Target, a peptidase M15C domain-containing protein from Hyphomicrobiales: MQNHAANLKALDPALAKVVRKAQADNPGLRFVIGSGRRDGRLQRQAVAWGWSKALDSPHRSGRAVDLWPLDHEGHVHFDPEAQNRIAAAMKRAAMASSVAIRWGGHFHGFKNRDRSHFELVSP

Starting binder, a three-helix miniprotein of 78 residues: MIEKIVEDFRKFLEEFFKKVPDLNANPEDVIELFRDKVLKKKYGEDLKAMSEEELYELFNKLMNAHFERVRELRKARQ

Predicted structure:
């Protein structure tokens, strides 16, 4: 699993504060940063292969983060109740921190990733 | 159906890592590329018919397949 401390430092400070508080306020809630700030290497490769799908730009600025639930054994396991609990913790932490965030929350087809996704809403 | 898709993903991963030998590639991004390159074309109607539970099962199996492939490659590249 990725270095959690380094992943937090790569995020916009406001978003990192929300993630830290969500974890601190919910010690039994287990998750990791699956994706934070990204470089453009995979995007450039996808374009070079003619696949044309661009990857999400908010991750390039550190203004978006994907949080992955962990099961009781510490393995990444996506499950809607776990994702809903993480989103509730993030919403509470954002409100307490006066930070506006958006949760990816909708599931259409193959979009479990959207429920893992959180981003800052404004400047 | 899920098993067929997962097997196709394993084959996709073999080709992916030949072209992009970055073992730190984000598995969600790789799965999105697989969706766009393979799933939409070969299984698009099947995906529309899947329940939320089936889609979660599929997604978890794809994540695990990616993790397994990375572990294999790390052992081989020591």
């Amino acid at each position: 699993m990725q270095n959690h401390a380094a992943n937090l430092k790569a995020l916009d400070p406001a978003l990192a504060k929300v993630v830290r508080k969500a974890q601190a306020d919910n010690p039994g809630l287990r998750f990791v940063i699956g994706s934070g700030r990204r470089d453009g290497r995979l995007q450039r490769q996808a374009v070079a292969w003619g696949w044309s799908k661009a990857l999400d730009s908010p991750h390039r600025s550190g203004r978006a983060v994907d949080l992955w639930p962990l099961d009781h054994e510490g393995h990444v396991h996506f499950d809607p109740e776990a994702q809903n609990r993480i989103a509730a913790a993030m919403k509470r932490a954002a409100m307490a921190s006066s930070v506006a965030i958006r949760w990816g929350g909708h599931f259409h087809g193959f979009k479990n990733r959207d429920r893992s996704h959180f981003e800052l809403v404004s400047p | 159906m899920i098993e067929k898709i997962v097997e196709d993903f394993r084959k996709f991963l073999e080709e992916f890592f030949k072209k992009v030998p970055d073992l730190n590639a984000n598995p969600e991004d790789v799965i999105e590329l697989f969706r766009d390159k393979v799933l939409k074309k070969k299984y698009g109607e099947d995906l529309k018919a899947m329940s939320e539970e089936e889609l979660y099962e599929l997604f978890n199996k794809l994540m695990n397949a990616h993790f397994e492939r990375v572990r294999e490659l790390r052992k081989a590249r020591q």

The site consisted largely of target loops, offering nonpolar surfaces at Leu42, Trp49, Trp51, Trp68, Phe78 and Phe110, and positive charges at Arg38, Arg113 and Arg115. All structures and binding outcomes described here were computed predictions, and none was measured experimentally. Each trial was compared with the template, the best design up to that point.

## Trial 1: Position 62

Binder leucine 62, which rested on target Phe110, was changed to isoleucine. The variant was expected to be a weaker binder and was set aside. It could not be placed reliably on the target, so no contacts explained the loss.

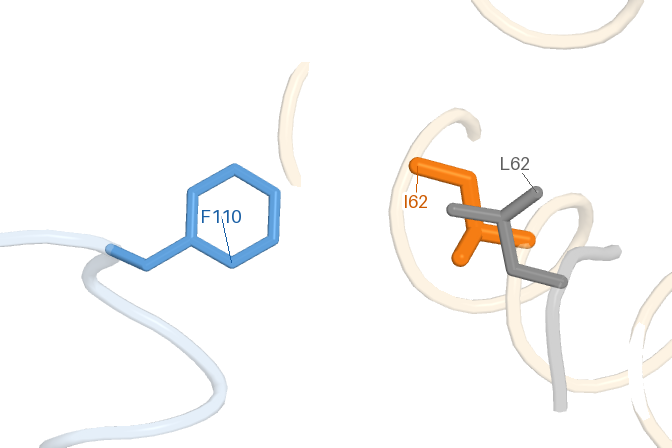
Leucine 62 to isoleucine beside target Phe110, with the old side chain gray, the new one orange and the target blue. The close-ups each come from a single predicted structure, whose polar contacts are dashed; the text follows the consensus of the predictions, so the two can differ.

## Trial 2: Position 30

Binder valine 30, which had no consistent target contact, became isoleucine. Predicted binding stayed about the same, and the template stood. Isoleucine likewise found no partner, probably explaining the indifference.

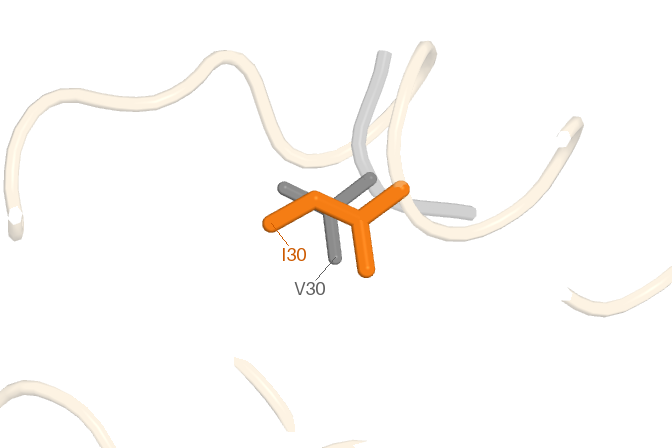
Valine 30 to isoleucine, with no target residue near enough to draw.

## Trial 3: Position 59

Binder phenylalanine 59, lying against target Phe78, Phe110 and Asn112, was changed to leucine. The result was expected to bind comparably and was not adopted. Leucine kept only Phe78, suggesting that the ring's other contacts were dispensable.

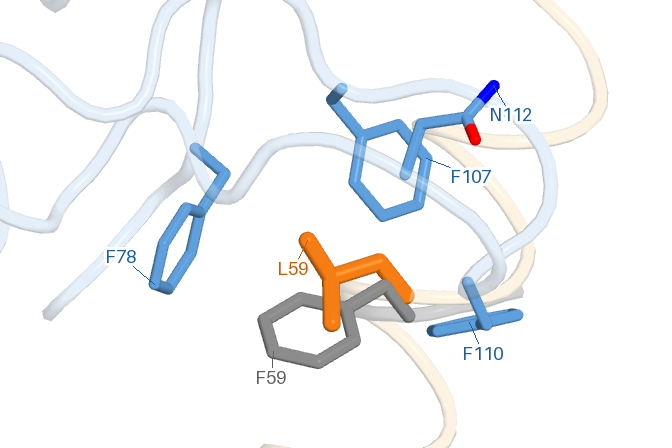
Phenylalanine 59 to leucine among target Phe78, Phe107, Phe110 and Asn112.

## Trial 4: Position 59

The same phenylalanine 59, with its aromatic target neighbours, was changed to lysine. This design was expected to be a stronger binder and became the template. Like leucine, lysine touched only target Phe78, so packing did not explain the gain; its flexible, charged end may have suited the surroundings better.

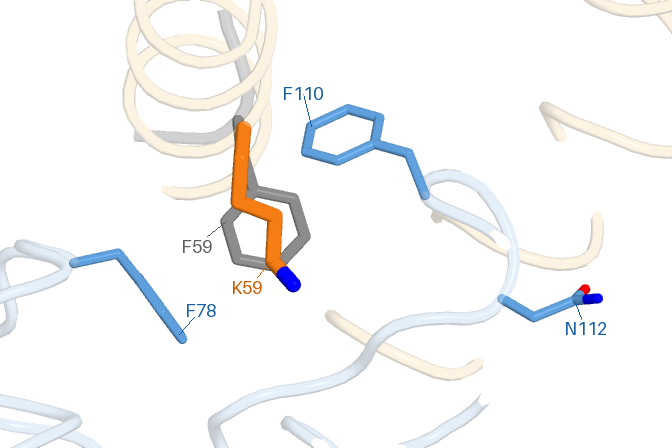
Phenylalanine 59 to lysine near target Phe78, Phe110 and Asn112.

## Trial 5: Positions 40 and 56

Two binder changes came together: lysine 40 to glutamate and tyrosine 56 to glutamate. The lysine had no lasting contact, while the tyrosine lay against target Phe78, Asp79, Pro80 and Gln83 and hydrogen-bonded to Gln83 and Arg115. A weaker binder was expected, and both changes were dropped.

In a shifted pose, binder Glu56 formed salt bridges with target Arg113 and Arg115, but binder Glu52 lost its own bridge to Arg115. The new pairings may not have repaid the lost contacts, though neither change could be blamed alone.

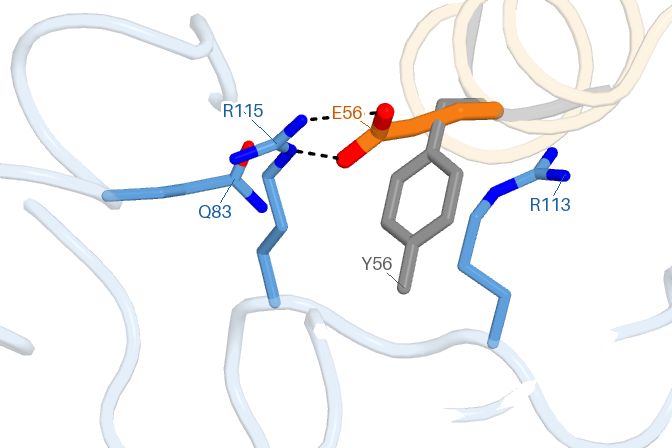
Tyrosine 56 to glutamate near target Gln83, Arg113 and Arg115, with the old binder overlaid on the new pose.

## Trial 6: Position 36

Binder aspartate 36, which grazed target Trp51 and Ser52, became glutamate. Expected affinity hardly moved, and the template remained. The longer acid made no regular contact, consistent with a peripheral position.

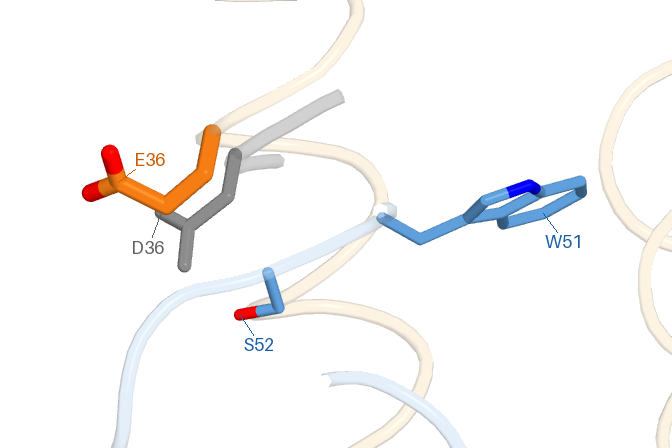
Aspartate 36 to glutamate near target Trp51 and Ser52.

## Trial 7: Position 28

Binder glutamate 28 was changed to phenylalanine. It had touched and hydrogen-bonded to target Trp68, close to the like charges of Asp66 and Asp114. The variant was expected to bind about equally well and was not kept. The pose shifted and the ring settled against both target aspartates, perhaps trading a hydrogen bond for relief from repulsion.

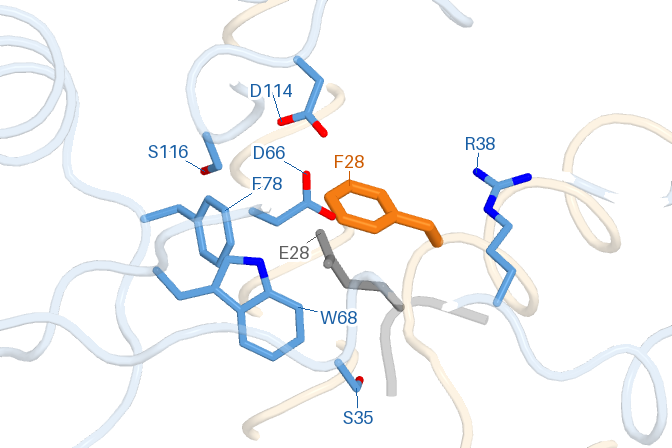
Glutamate 28 to phenylalanine among target residues including Asp66, Trp68 and Asp114.

## Trial 8: Position 56

Binder tyrosine 56, still spanning target Phe78 to Gln83 and bonded to Arg115, was changed to aspartate. The design was expected to be a far stronger binder and became the template.

The binder moved, setting Asp56 against target Arg113 and Arg115, with a salt bridge to Arg113. Binder Arg35 and Leu39 also gained contact with target Phe110. A short acid plausibly engaged the arginines while letting the second helix settle on that ring.

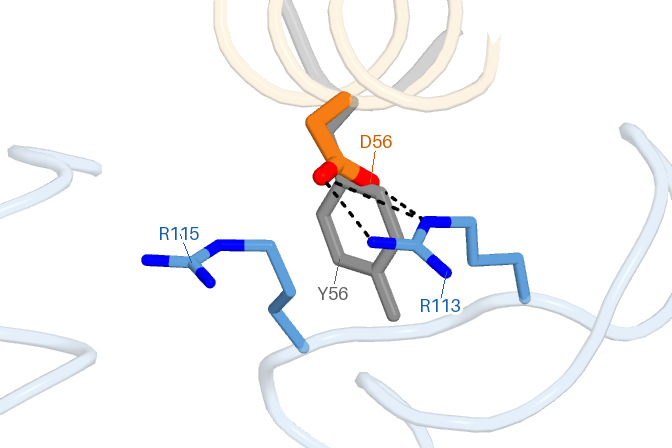
Tyrosine 56 to aspartate beside target Arg113 and Arg115, with the old binder overlaid on the new pose.

## Trial 9: Position 60

Binder asparagine 60, which touched target Phe78 and hydrogen-bonded to Gln83, became lysine. The prediction was a much weaker binder, so asparagine stayed. Lysine reached target Phe78 and Pro80 without the hydrogen bond, and binder Met63 lost target Trp68. A compact amide apparently fitted better than a long cation.

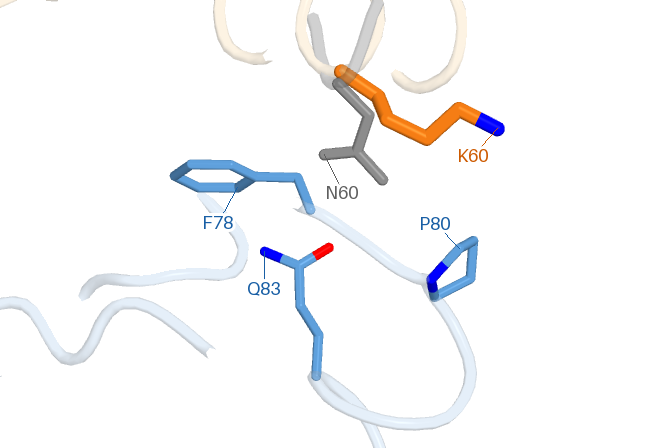
Asparagine 60 to lysine near target Phe78, Pro80 and Gln83.

## Trial 10: Position 25

Binder alanine 25, in faint contact with target Leu42, was changed to valine. No appreciable difference in binding was predicted, and the template stood. Valine rested on Leu42 while binder Phe16 left it, possibly an even exchange.

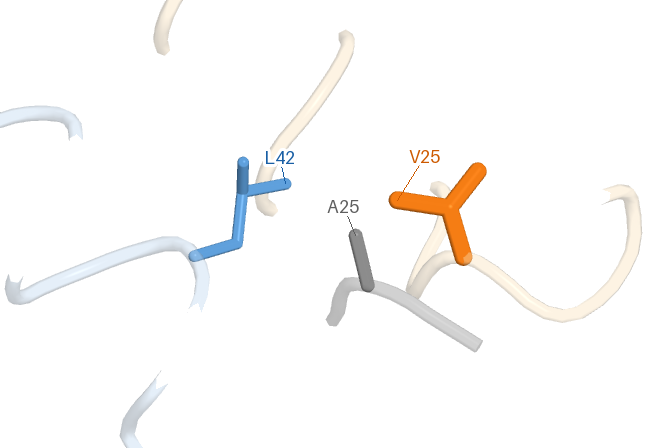
Alanine 25 to valine beside target Leu42.

## Trial 11: Position 64

Binder asparagine 64, which leaned on target Phe78 and hydrogen-bonded to its backbone, became histidine. Expected to be a far weaker binder, the variant was discarded. Histidine preserved both interactions, so local contacts did not explain the drop. Farther away, binder Leu33 and Arg71 lost target Trp51 and His75, respectively, while other contacts formed.

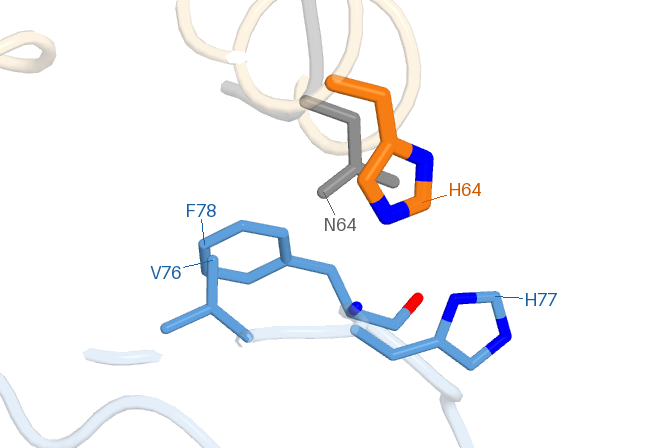
Asparagine 64 to histidine alongside target Val76, His77 and Phe78.

## Trial 12: Positions 56 and 63

The binder changes were aspartate 56 to glutamine and methionine 63 to tryptophan. The aspartate had engaged target Arg113 and Arg115, and the methionine target Trp68 and Phe78. Together they were expected to give a much weaker binder, and neither was retained.

Both new residues kept those neighbours, but a hydrogen bond to Arg115 replaced the salt bridge to Arg113. Lost charge, added bulk or both could have been responsible.

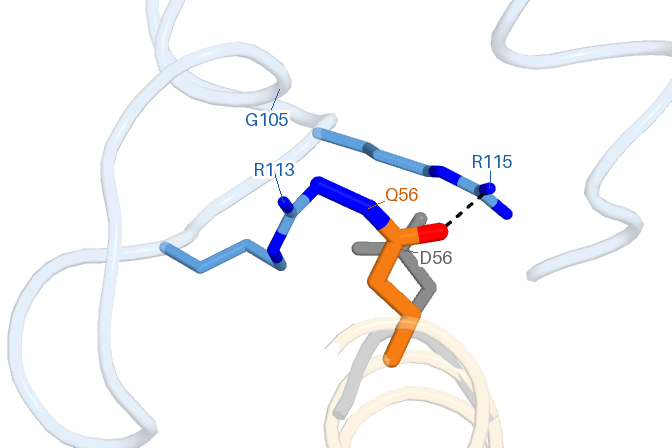
Aspartate 56 to glutamine near target Gly105, Arg113 and Arg115.

## Trial 13: Position 56

Binder aspartate 56, salt-bridged to target Arg113, was changed to glutamate. A far weaker binder was expected, leaving aspartate in place. Glutamate bridged both target Arg113 and Arg115, yet binder Arg35 and Leu39 came away from target Phe110. Charge alone was evidently insufficient: the extra methylene probably disturbed the surrounding fit.

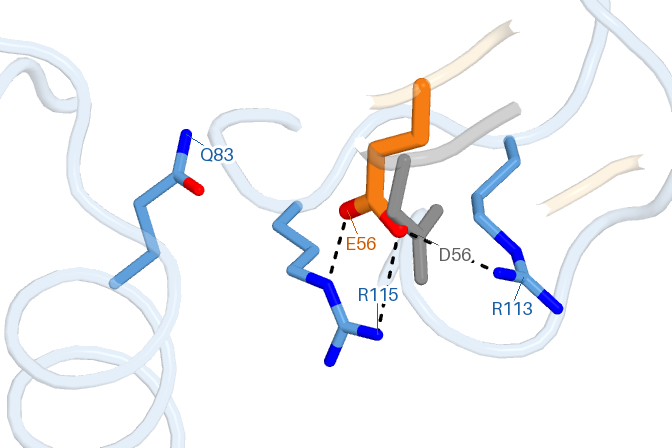
Aspartate 56 to glutamate near target Gln83, Arg113 and Arg115.

## Trial 14: Position 26

In the binder's loop, asparagine 26, hydrogen-bonded to target Ser35, became tyrosine. Modelled binding was similar, and the change was not carried forward. The ring lay on target Arg38 and Leu42 while binder Glu28 took over the bond to Ser35, which may have compensated.

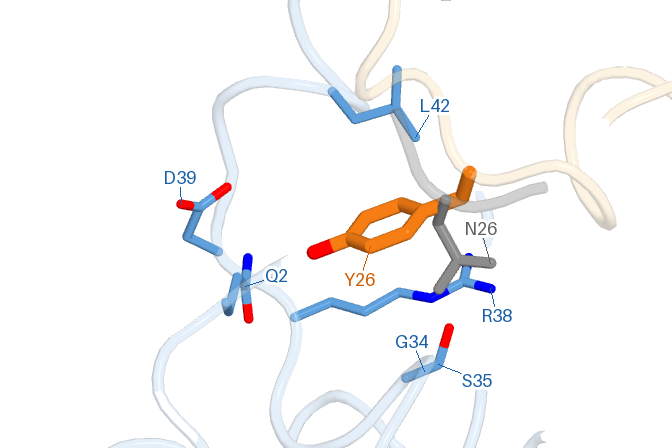
Asparagine 26 to tyrosine among target residues including Ser35, Arg38 and Leu42.

## Trial 15: Positions 25 and 29

This trial combined binder alanine 25 to valine with aspartate 29 to tryptophan. The alanine had brushed target Leu42; the aspartate had touched target Leu55 and formed a salt bridge with Arg38. The combination was expected to be a stronger binder and became the template.

Valine met Leu42, tryptophan covered target Leu42, Ala46 and Leu55, and the binder's loop gained a salt bridge and backbone hydrogen bonds with target Arg37. Since valine alone had been neutral, the gain probably came from tryptophan covering this nonpolar patch, perhaps with valine's help.

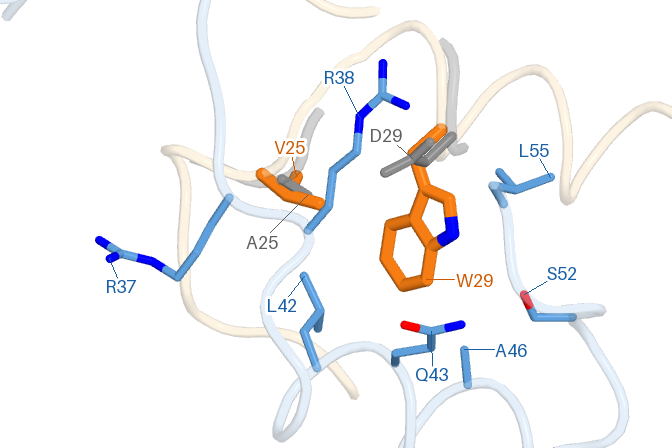
Aspartate 29 to tryptophan and alanine 25 to valine among target residues including Arg37, Leu42, Ala46 and Leu55.

## Trial 16: Position 52

Binder glutamate 52, hydrogen-bonded to target His108 and salt-bridged to Arg113, became aspartate. Predicted affinity was essentially unchanged, so the template remained. The shorter acid kept both interactions, suggesting that length mattered little here.

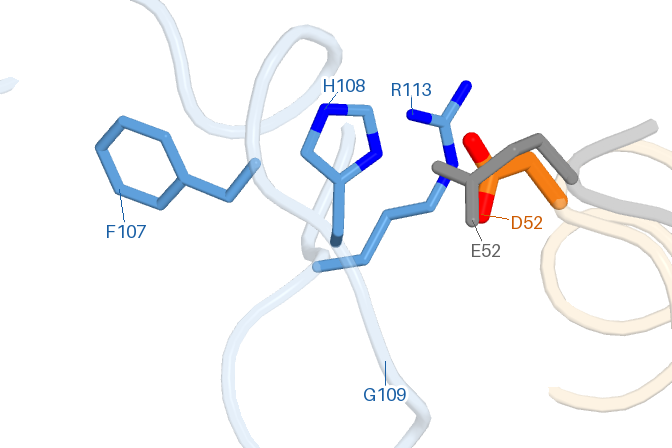
Glutamate 52 to aspartate near target Phe107, His108, Gly109 and Arg113.

## Trial 17: Position 24

Binder asparagine 24, whose backbone hydrogen-bonded to that of target Arg37, was changed to aspartate. An equivalent binder was expected, and asparagine stayed. The bond persisted, presumably because it did not involve the side chain.

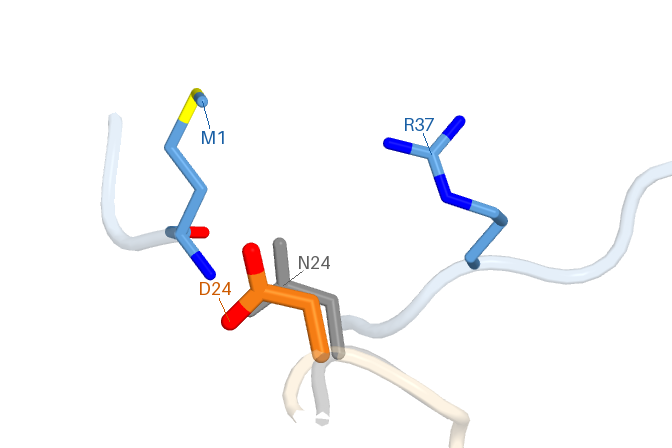
Asparagine 24 to aspartate near target Met1 and Arg37.

## Trial 18: Positions 16 and 62

Binder phenylalanine 16, resting on target Trp51, became tryptophan, and binder leucine 62, just reaching target Phe110, became valine. The variant was expected to be a weaker binder and was not kept.

The new tryptophan lay on target Trp49, valine had no stable partner, and binder Asp22 and Asn24 lost their bonds to target Arg37. Loosening of that loop may have mattered, but the two changes could not be separated.

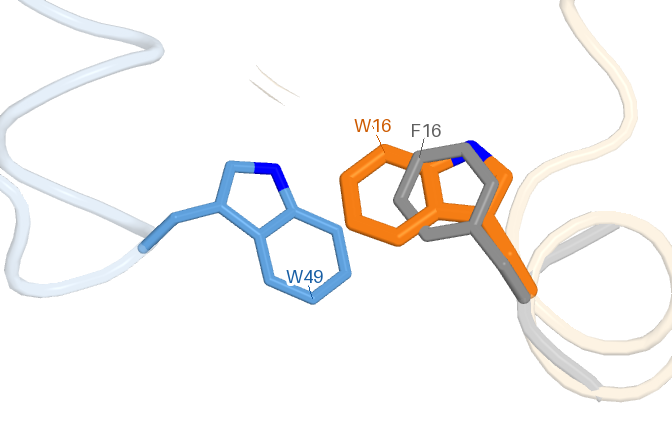
Phenylalanine 16 to tryptophan beside target Trp49, with the old binder overlaid on the new pose.

## The resulting design

The best design came from trial 15 and was expected to be a far stronger binder than the start. It carried alanine 25 to valine, aspartate 29 to tryptophan, tyrosine 56 to aspartate and phenylalanine 59 to lysine.

Its sequence: MIEKIVEDFRKFLEEFFKKVPDLNVNPEWVIELFRDKVLKKKYGEDLKAMSEEELDELKNKLMNAHFERVRELRKARQ

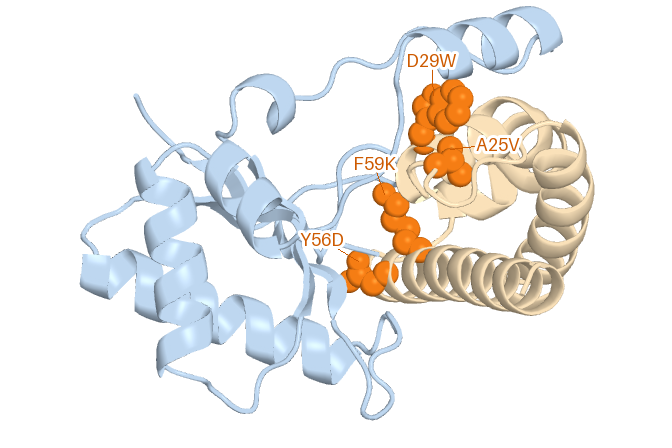
The final complex, with the target pale blue, the binder pale orange and side chains differing from the start as orange spheres.

The predictions favored a short acid at binder position 56, facing target Arg113 and Arg115, and small amides at 60 and 64, beside target Phe78. They preferred lysine at 59, which in the final complex hydrogen-bonded to the backbone of target Phe110 and Arg113. Around target Leu42, they favored tryptophan at binder position 29 accompanied by valine at 25.

Binder positions 24, 26, 28, 30, 36 and 52 tolerated the substitutions tried. The predictions argued against glutamate at 56, lysine at 60, histidine at 64 and isoleucine in place of leucine at 62. Along this stretch of the binder's third helix, side-chain length and shape appeared to matter even when charge was preserved.